# Reshaping a nanobody against an archaeal CRM domain

A glutamine stands on a helix of this target, a CRM domain-containing protein from a Euryarchaeota archaeon, with leucines and alanines close by. Its side-chain amide can both donate and accept hydrogen bonds, offering a polar handhold on an oily stretch of surface. All structures here were generated by computer, and their effects on binding were predicted rather than measured.

Target sequence: MSNIPERIRLMASDSRLQVTVRVGKSGLTESVSQELEAQLVRNEVVKAKLNRGLAQDSAARELLWRQLEEAASARLVMARGNVAVFWRR

Starting nanobody sequence: EVQLVESGGGLVQPGGSLRLSCVGSGRFDDAILMGWYRQAPGQEPEFLARIKFRRSATYADSVKGRFTISRDLAKSTVYLQMDYLKPEDTAVYYCNALVFMEPEPAWGQGTQVTVSS

The predicted pose of the binder on its target:
Amino acid sequence: MSNIPERIRLMASDSRLQVTVRVGKSGLTESVSQELEAQLVRNEVVKAKLNRGLAQDSAARELLWRQLEEAASARLVMARGNVAVFWRR
Amino acid sequence: EVQLVESGGGLVQPGGSLRLSCVGSGRFDDAILMGWYRQAPGQEPEFLARIKFRRSATYADSVKGRFTISRDLAKSTVYLQMDYLKPEDTAVYYCNALVFMEPEPAWGQGTQVTVSS
């Protein structure tokens, strides 16, 4: 069972948290995963956004987020629409 | 779609070394994670090593320091170098690959490694 602290969940849900990682039409590249991982060294949470049309439906978005979680050694805290928040694991 | 073929298994004496190869076809270059697992008869499958793209490797405690995973993109191949082999390393060894937007990893058919005096 995942143990994500309540503090982290509150930070992730804060509407003022800005997107600083974008997954473009090239998808989940090494550079995108490296960028997310690097930002998580500097910040407890990082918000990422998918380019429009990269995922066809919610299942595809969830799969992409789970793959990014693995590739960046991160922890998915929450996802809504084309936006998700990750925590340093 | 990705197809994976393992090779390099065989019979080796305790203390010996083997290098396993996992050759991929299809969308193998799109793999974001590749790994090695093993399964002995009557045992659960065991994670051994994983590599992300070309960057970082993660190892199970049981093989840390003895096994090394590496990738050769030009040959579409992932290797598992196994040193200081022990009888308890006897198992069928499998590679897998997680390809972008594929929900399940692709698996090879396995290669037998037997460590016996």

Residues are numbered sequentially along each chain, without an antibody numbering scheme. The glutamine is the target's Gln67, and in the starting model it hydrogen-bonded to the backbone of the nanobody's Val99, Met101 and Glu102, all in the CDR3 loop. CDR1 lay against the target's Leu28, Gln67 and Glu70, while CDR2 reached the helix bearing Glu30 and Glu37.

Each variant was made by editing the incumbent, meaning the best nanobody so far, and was compared with it.

## 1. F53G and R55G

Both edits stripped side chains from CDR2. Phe53 had rested on the target's Thr29, Glu30, Ser33 and Ala71, while Arg55 had touched Glu30 and Gln34 and formed a salt bridge with Glu37.

The predicted effect was negative, and the variant could not be placed reliably. Lost packing, lost charge pairing or a floppier loop could each have been responsible.

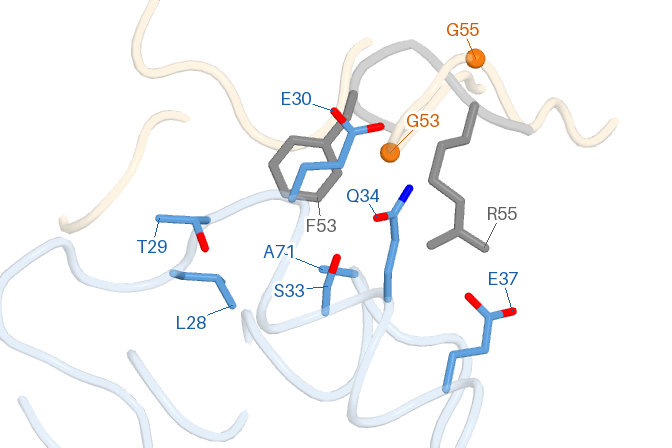
F53G and R55G, laid onto the earlier design's pose near the target's Glu30, Ser33 and Glu37, with old side chains gray, new ones orange and target residues blue. These views use one predicted model apiece and draw its polar contacts as dashes; a bond that most other predictions lack is treated as absent in the text.

## 2. D29S

Serine replaced Asp29, a CDR1 residue with no lasting contact with the target.

The predicted effect was neutral, so the starting design remained the incumbent. Serine found no partner either, suggesting that this charge mattered little.

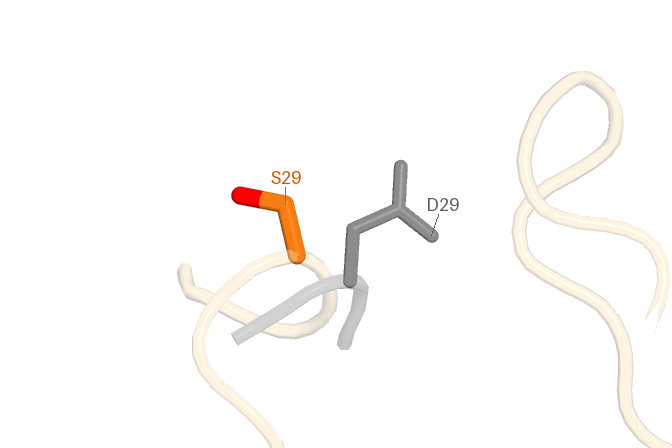
D29S, with no target residue near enough to be drawn.

## 3. L98F

Leu98 of CDR3, which only grazed the target's Gln67, became phenylalanine.

This edit had a negative predicted effect and left the binding position uncertain. So faint a contact does not explain the loss, though a rigid ring may have disturbed the neighbouring backbone that held Gln67.

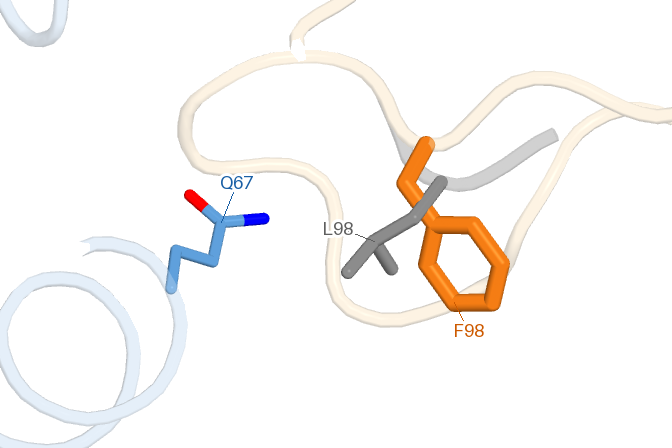
L98F beside the target's Gln67.

## 4. F53G

This time glycine alone removed the CDR2 ring that lay on the target's Thr29, Glu30, Ser33 and Ala71.

The prediction hardly moved, and the incumbent stayed. Gly53 only brushed the target's Glu30. The nanobody's Lys52 lost its hydrogen bond to Ser73 and Arg55 lost its contact with Glu30, while Leu98 settled against Gln67. The ring appeared dispensable, which points to R55G as the damaging edit in variant 1, at least alongside Gly53.

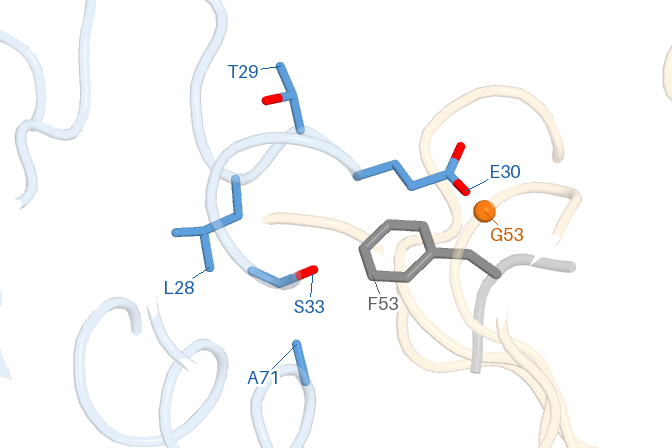
F53G near the target's Thr29, Glu30, Ser33 and Ala71.

## 5. F53G and F100W

The same CDR2 glycine was paired with tryptophan in CDR3, where Phe100 had sat against the target's Gly27, Leu28 and Leu64.

Together they had a negative predicted effect, and no dependable pose emerged. Since F53G alone was neutral, the larger ring probably fitted poorly among these particular neighbours.

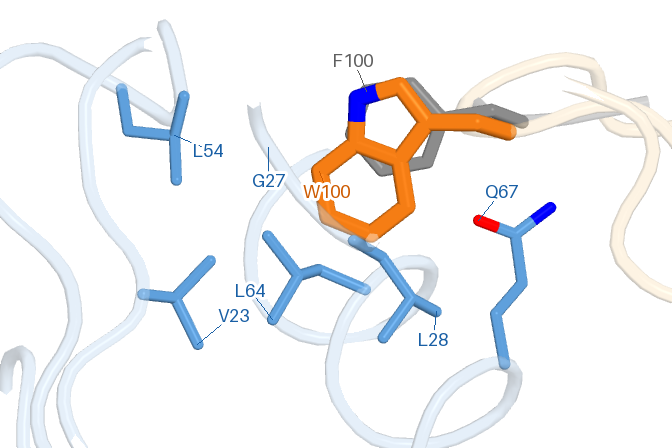
F100W near the target's Gly27, Leu28, Leu64 and Gln67.

## 6. K52M and M101W

Methionine replaced Lys52 of CDR2, which touched the target's Ala71 and hydrogen-bonded to Ser73. Tryptophan replaced Met101 of CDR3, whose side chain met Ala60 and Leu64.

The predicted effect was negative, with no trustworthy placement. Methionine lacks lysine's charged tip, and tryptophan is much bulkier than methionine, so either edit could have caused the trouble.

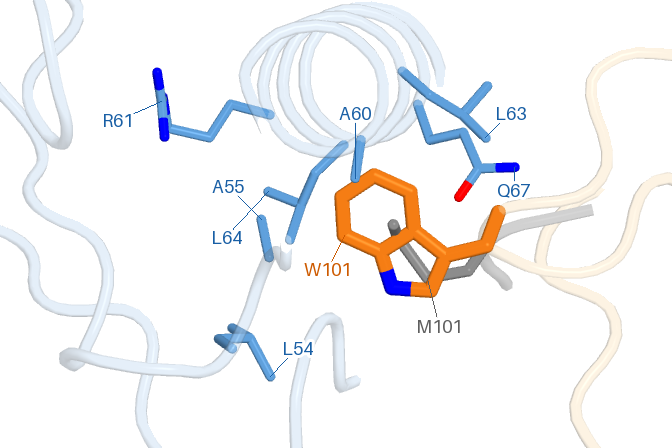
M101W, laid onto the earlier design's pose, near the target's Ala60, Leu63, Leu64 and Gln67.

## 7. F100Y

A hydroxyl was added to Phe100, the CDR3 ring lying on the target's Gly27, Leu28 and Leu64.

Here the predicted effect was positive, and the Tyr100 variant became the incumbent. Tyrosine kept only the contact with Leu28 and showed no new hydrogen bond, so its contacts do not account for the gain.

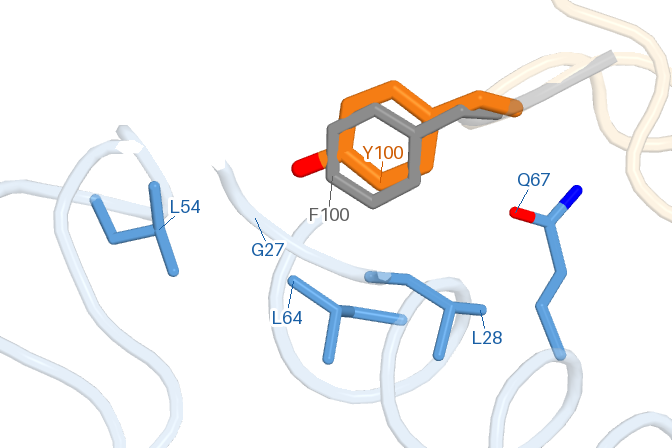
F100Y near the target's Gly27, Leu28 and Leu64.

## 8. F53L and Y100W

Leucine replaced Phe53 in CDR2, now touching the target's Thr29, Glu30 and Ser33. Tryptophan replaced Tyr100 in CDR3, which leaned on Leu28.

The pair had a strongly negative predicted effect and gave no reliable pose. As in variant 5, tryptophan arrived with a smaller residue at 53. That combination may have been hard to accommodate, but neither edit was isolated here.

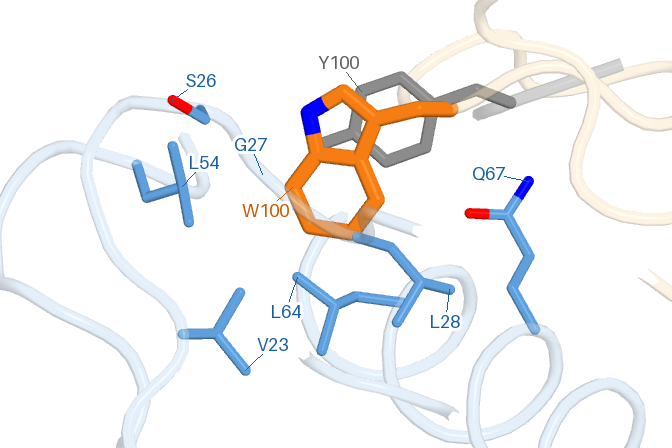
Y100W near the target's Ser26, Gly27, Leu28 and Leu64.

## 9. M101F

Phenylalanine replaced Met101, which in this incumbent lay along the target's Ala60, Leu63 and Leu64.

Its predicted effect was negative. Yet the ring reached the target's Leu54 and Ala55, kept Ala60, Leu64 and the backbone bond to Gln67, and gave up only Leu63. The nanobody's Tyr100 also gained contact with Gly27 and a hydrogen bond to the Ser26 backbone. These contacts leave the loss unexplained: a broader interface need not be predicted to bind better.

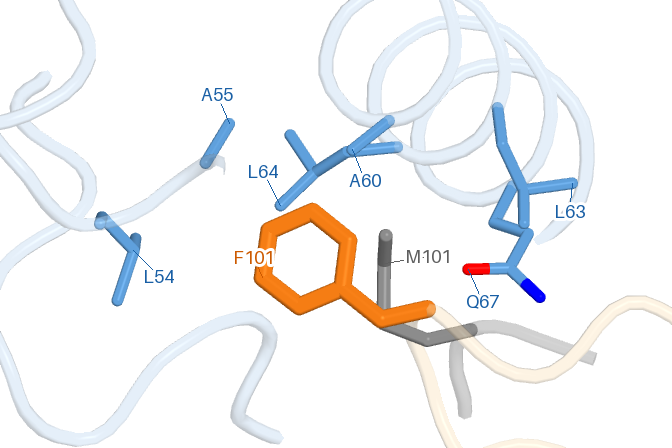
M101F among the target's Leu54, Ala55, Ala60, Leu63 and Leu64.

## 10. D29S

Serine was tried again at CDR1's Asp29, which still had no steady partner in the Tyr100 incumbent.

Once more the predicted effect was neutral, and the edit was not kept. Ser29 likewise stayed clear of the target, probably leaving the interface undisturbed.

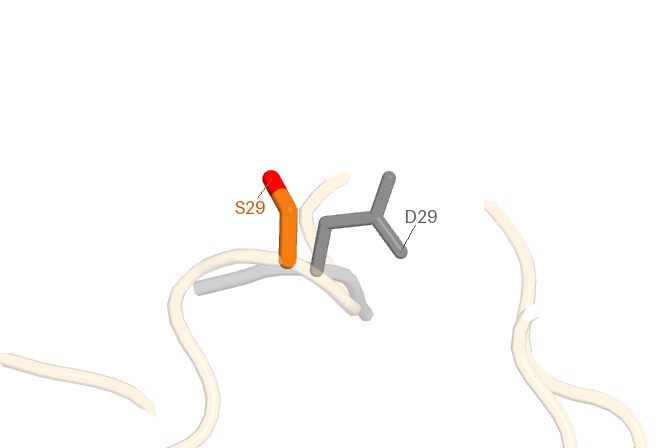
D29S in the Tyr100 design, with no target residue within drawing range.

## 11. K52T and L98Y

Threonine replaced Lys52 of CDR2, which now formed a salt bridge with the target's Glu37, touched Ala71, and hydrogen-bonded to Ser73 and the Ala71 backbone. Tyrosine replaced Leu98 of CDR3, at the fringe of Gln67.

A large negative effect was predicted, and the pose became uncertain. Threonine is short and uncharged, and a ring at 98 had already fared poorly, so both edits were plausible causes.

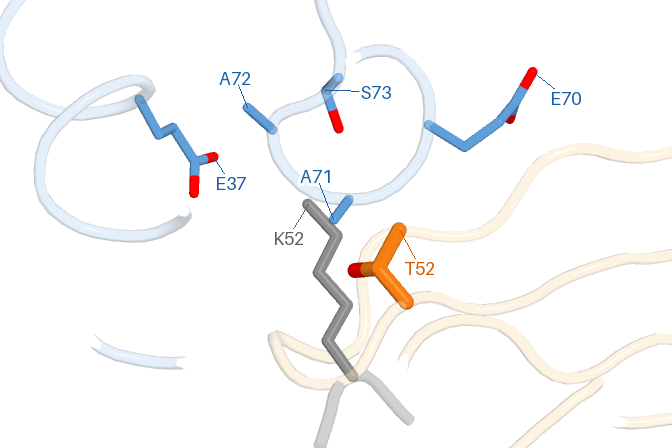
K52T near the target's Glu37, Ala71 and Ser73.

## 12. R54K

Arg54 of CDR2, in glancing contact with the target's Glu30, became lysine.

The predicted effect was negligible, and the incumbent stood. Lysine kept the positive charge and the same faint contact, which probably made the two interchangeable.

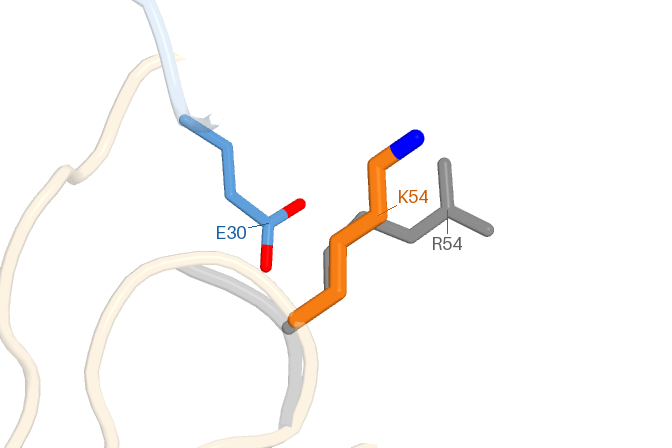
R54K beside the target's Glu30.

## 13. M101G

Glycine removed the CDR3 side chain that covered the target's Ala60, Leu63 and Leu64.

The predicted effect came out negative. The backbone bond to Gln67 survived and the nanobody's Tyr100 picked up Gly27, but position 101 lost all its packing. That hydrophobic patch apparently benefited from being covered.

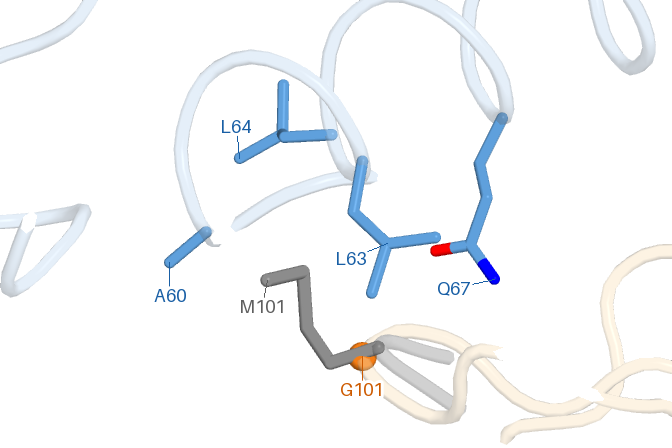
M101G near the target's Ala60, Leu63, Leu64 and Gln67.

## 14. I32Y and M101F

Tyrosine replaced Ile32 in CDR1, which touched the target's Leu28 and Gln67. Phenylalanine again replaced Met101 over Ala60, Leu63 and Leu64.

The combination had a positive predicted effect, and both edits passed into the new incumbent. Tyr32 kept isoleucine's contacts and added a hydrogen bond to the target's Glu70, while Phe101 and Tyr100 made the contacts seen in variant 9. That variant differed only in lacking Tyr32, so the tyrosine turned the outcome, plausibly through the new bond. Whether Phe101 helped in its company was not tested.

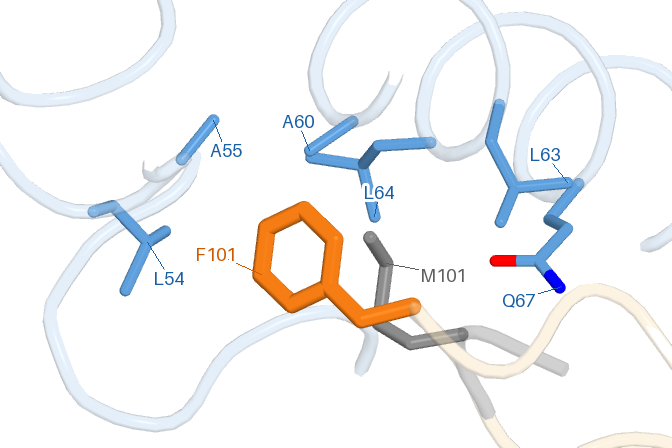
M101F in the Tyr32 variant, near the target's Leu54, Ala55, Ala60 and Leu64.

## 15. V99I and F101G

In CDR3, isoleucine replaced Val99, which met the target's Gln67 through its backbone. Glycine replaced Phe101, which spanned Leu54, Ala55, Ala60 and Leu64.

For this pair the predicted effect was negative. Both backbone bonds to Gln67 persisted, but the ring's packing vanished and the nanobody's Leu33 lost touch with Glu70. Variant 13 makes glycine the likelier cause, although V99I was never tested alone.

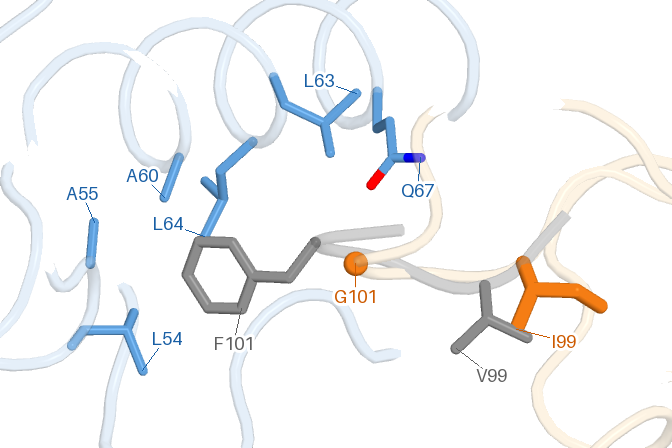
F101G and V99I near the target's Leu54, Ala60, Leu64 and Gln67.

## 16. K52I

Isoleucine replaced Lys52 of CDR2, which in this incumbent touched the target's Ala71 and hydrogen-bonded to its backbone and to Ser73.

The predicted effect was sharply negative, with no convincing pose. This single edit showed that position 52 mattered in its own right. Methionine, threonine and isoleucine all lack lysine's amino group, suggesting that this acidic, polar edge favored a long, positively charged hydrogen-bond donor.

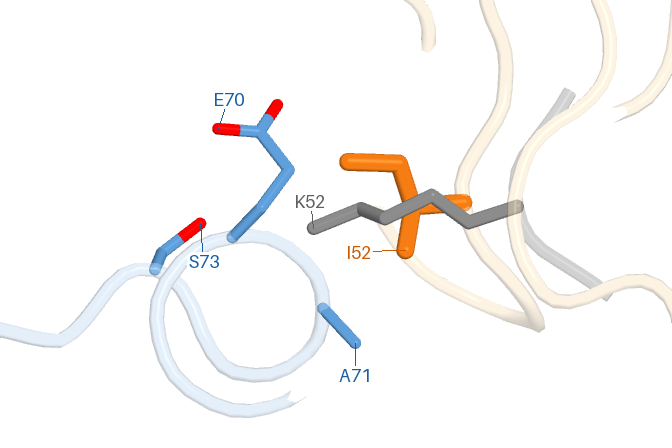
K52I near the target's Glu70, Ala71 and Ser73.

## 17. Y32S

Serine replaced Tyr32 of CDR1, which lay against the target's Leu28 and Gln67 and hydrogen-bonded to Glu70.

The edit had a large negative predicted effect, and the nanobody could no longer be positioned with assurance. Serine retains a hydroxyl, but probably could neither fill the ring's space nor reach Glu70.

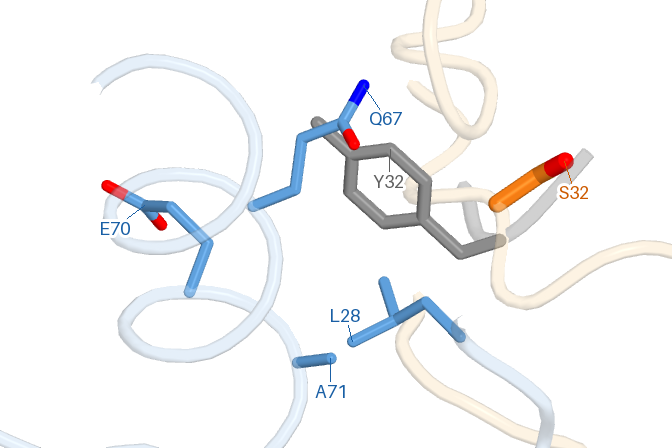
Y32S near the target's Leu28, Gln67 and Glu70.

## 18. D30F and Y100W

Phenylalanine replaced Asp30, a CDR1 residue without a steady partner. Tryptophan replaced Tyr100 of CDR3, which touched the target's Gly27, Leu28 and Leu64 and hydrogen-bonded to the Ser26 backbone.

The predicted effect was positive, and this variant became the incumbent. Phe30 rested on the target's Lys25 and Thr29. Trp100 hydrogen-bonded to the Leu28 backbone and nestled among Leu28, Ser33, Leu64, Gln67, Leu68 and Ala71.

Other contacts shifted too. The nanobody's Asp29 met Thr29 and Phe101 reached Leu28, while its Arg27 came near the like-charged Lys25. Tyr32 left Leu28, Phe53 left Ala71, and Arg54 lost a salt bridge that the previous incumbent made with Glu30.

Tryptophan's large hydrophobic face and ring NH seem well suited to this spot. Unlike in variants 5 and 8, it had Phe30, Tyr32, Phe53 and Phe101 for company, which may have let it settle. Neither edit can take the credit alone.

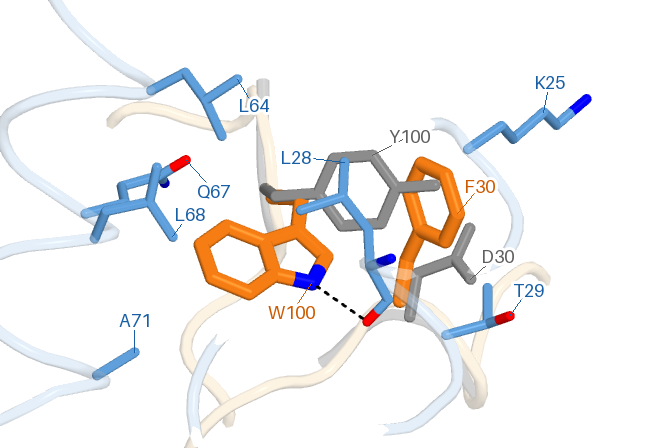
Y100W and D30F near the target's Lys25, Leu28, Thr29, Leu64, Leu68 and Ala71.

## The resulting design

Variant 18 was the overall best, carrying D30F, I32Y, F100W and M101F relative to the start. It was predicted to bind far better than the starting nanobody, though its modelled interface was only moderately certain.

Final nanobody sequence: EVQLVESGGGLVQPGGSLRLSCVGSGRFDFAYLMGWYRQAPGQEPEFLARIKFRRSATYADSVKGRFTISRDLAKSTVYLQMDYLKPEDTAVYYCNALVWFEPEPAWGQGTQVTVSS

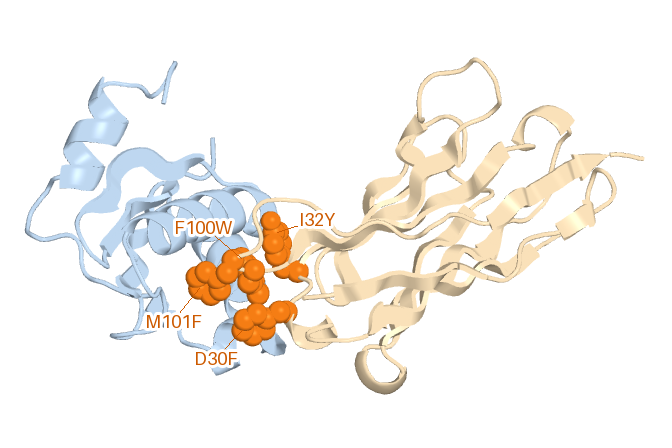
The whole final complex, with the target pale blue, the nanobody pale orange and the side chains that differ from the start as orange spheres.

## What this target wants from a binder

The predictions favor a CDR3 whose backbone at 99, 101 and 102 holds the target's Gln67, with hydrophobic side chains around it. Position 100 suited an aromatic ring against the target's Leu28: tyrosine improved on phenylalanine, while tryptophan succeeded only in the final setting. Position 101 needed bulk over Ala60 and Leu64, with phenylalanine part of a gain only once Tyr32 was present.

Outside CDR3, they favor tyrosine at 32 to reach the target's Glu70, and lysine at 52 facing Glu37 and Ser73. Phenylalanine at 30 may add useful packing on Lys25 and Thr29. Serine at 29, glycine at 53 and lysine at 54 were each tolerated where tried.

The predictions argue against uncharged residues at 52, serine at 32, glycine at 101, rings at 98, and glycines at 53 and 55 together. They also favor judging large rings in context, since the same residue appeared in both gains and losses depending on its neighbours.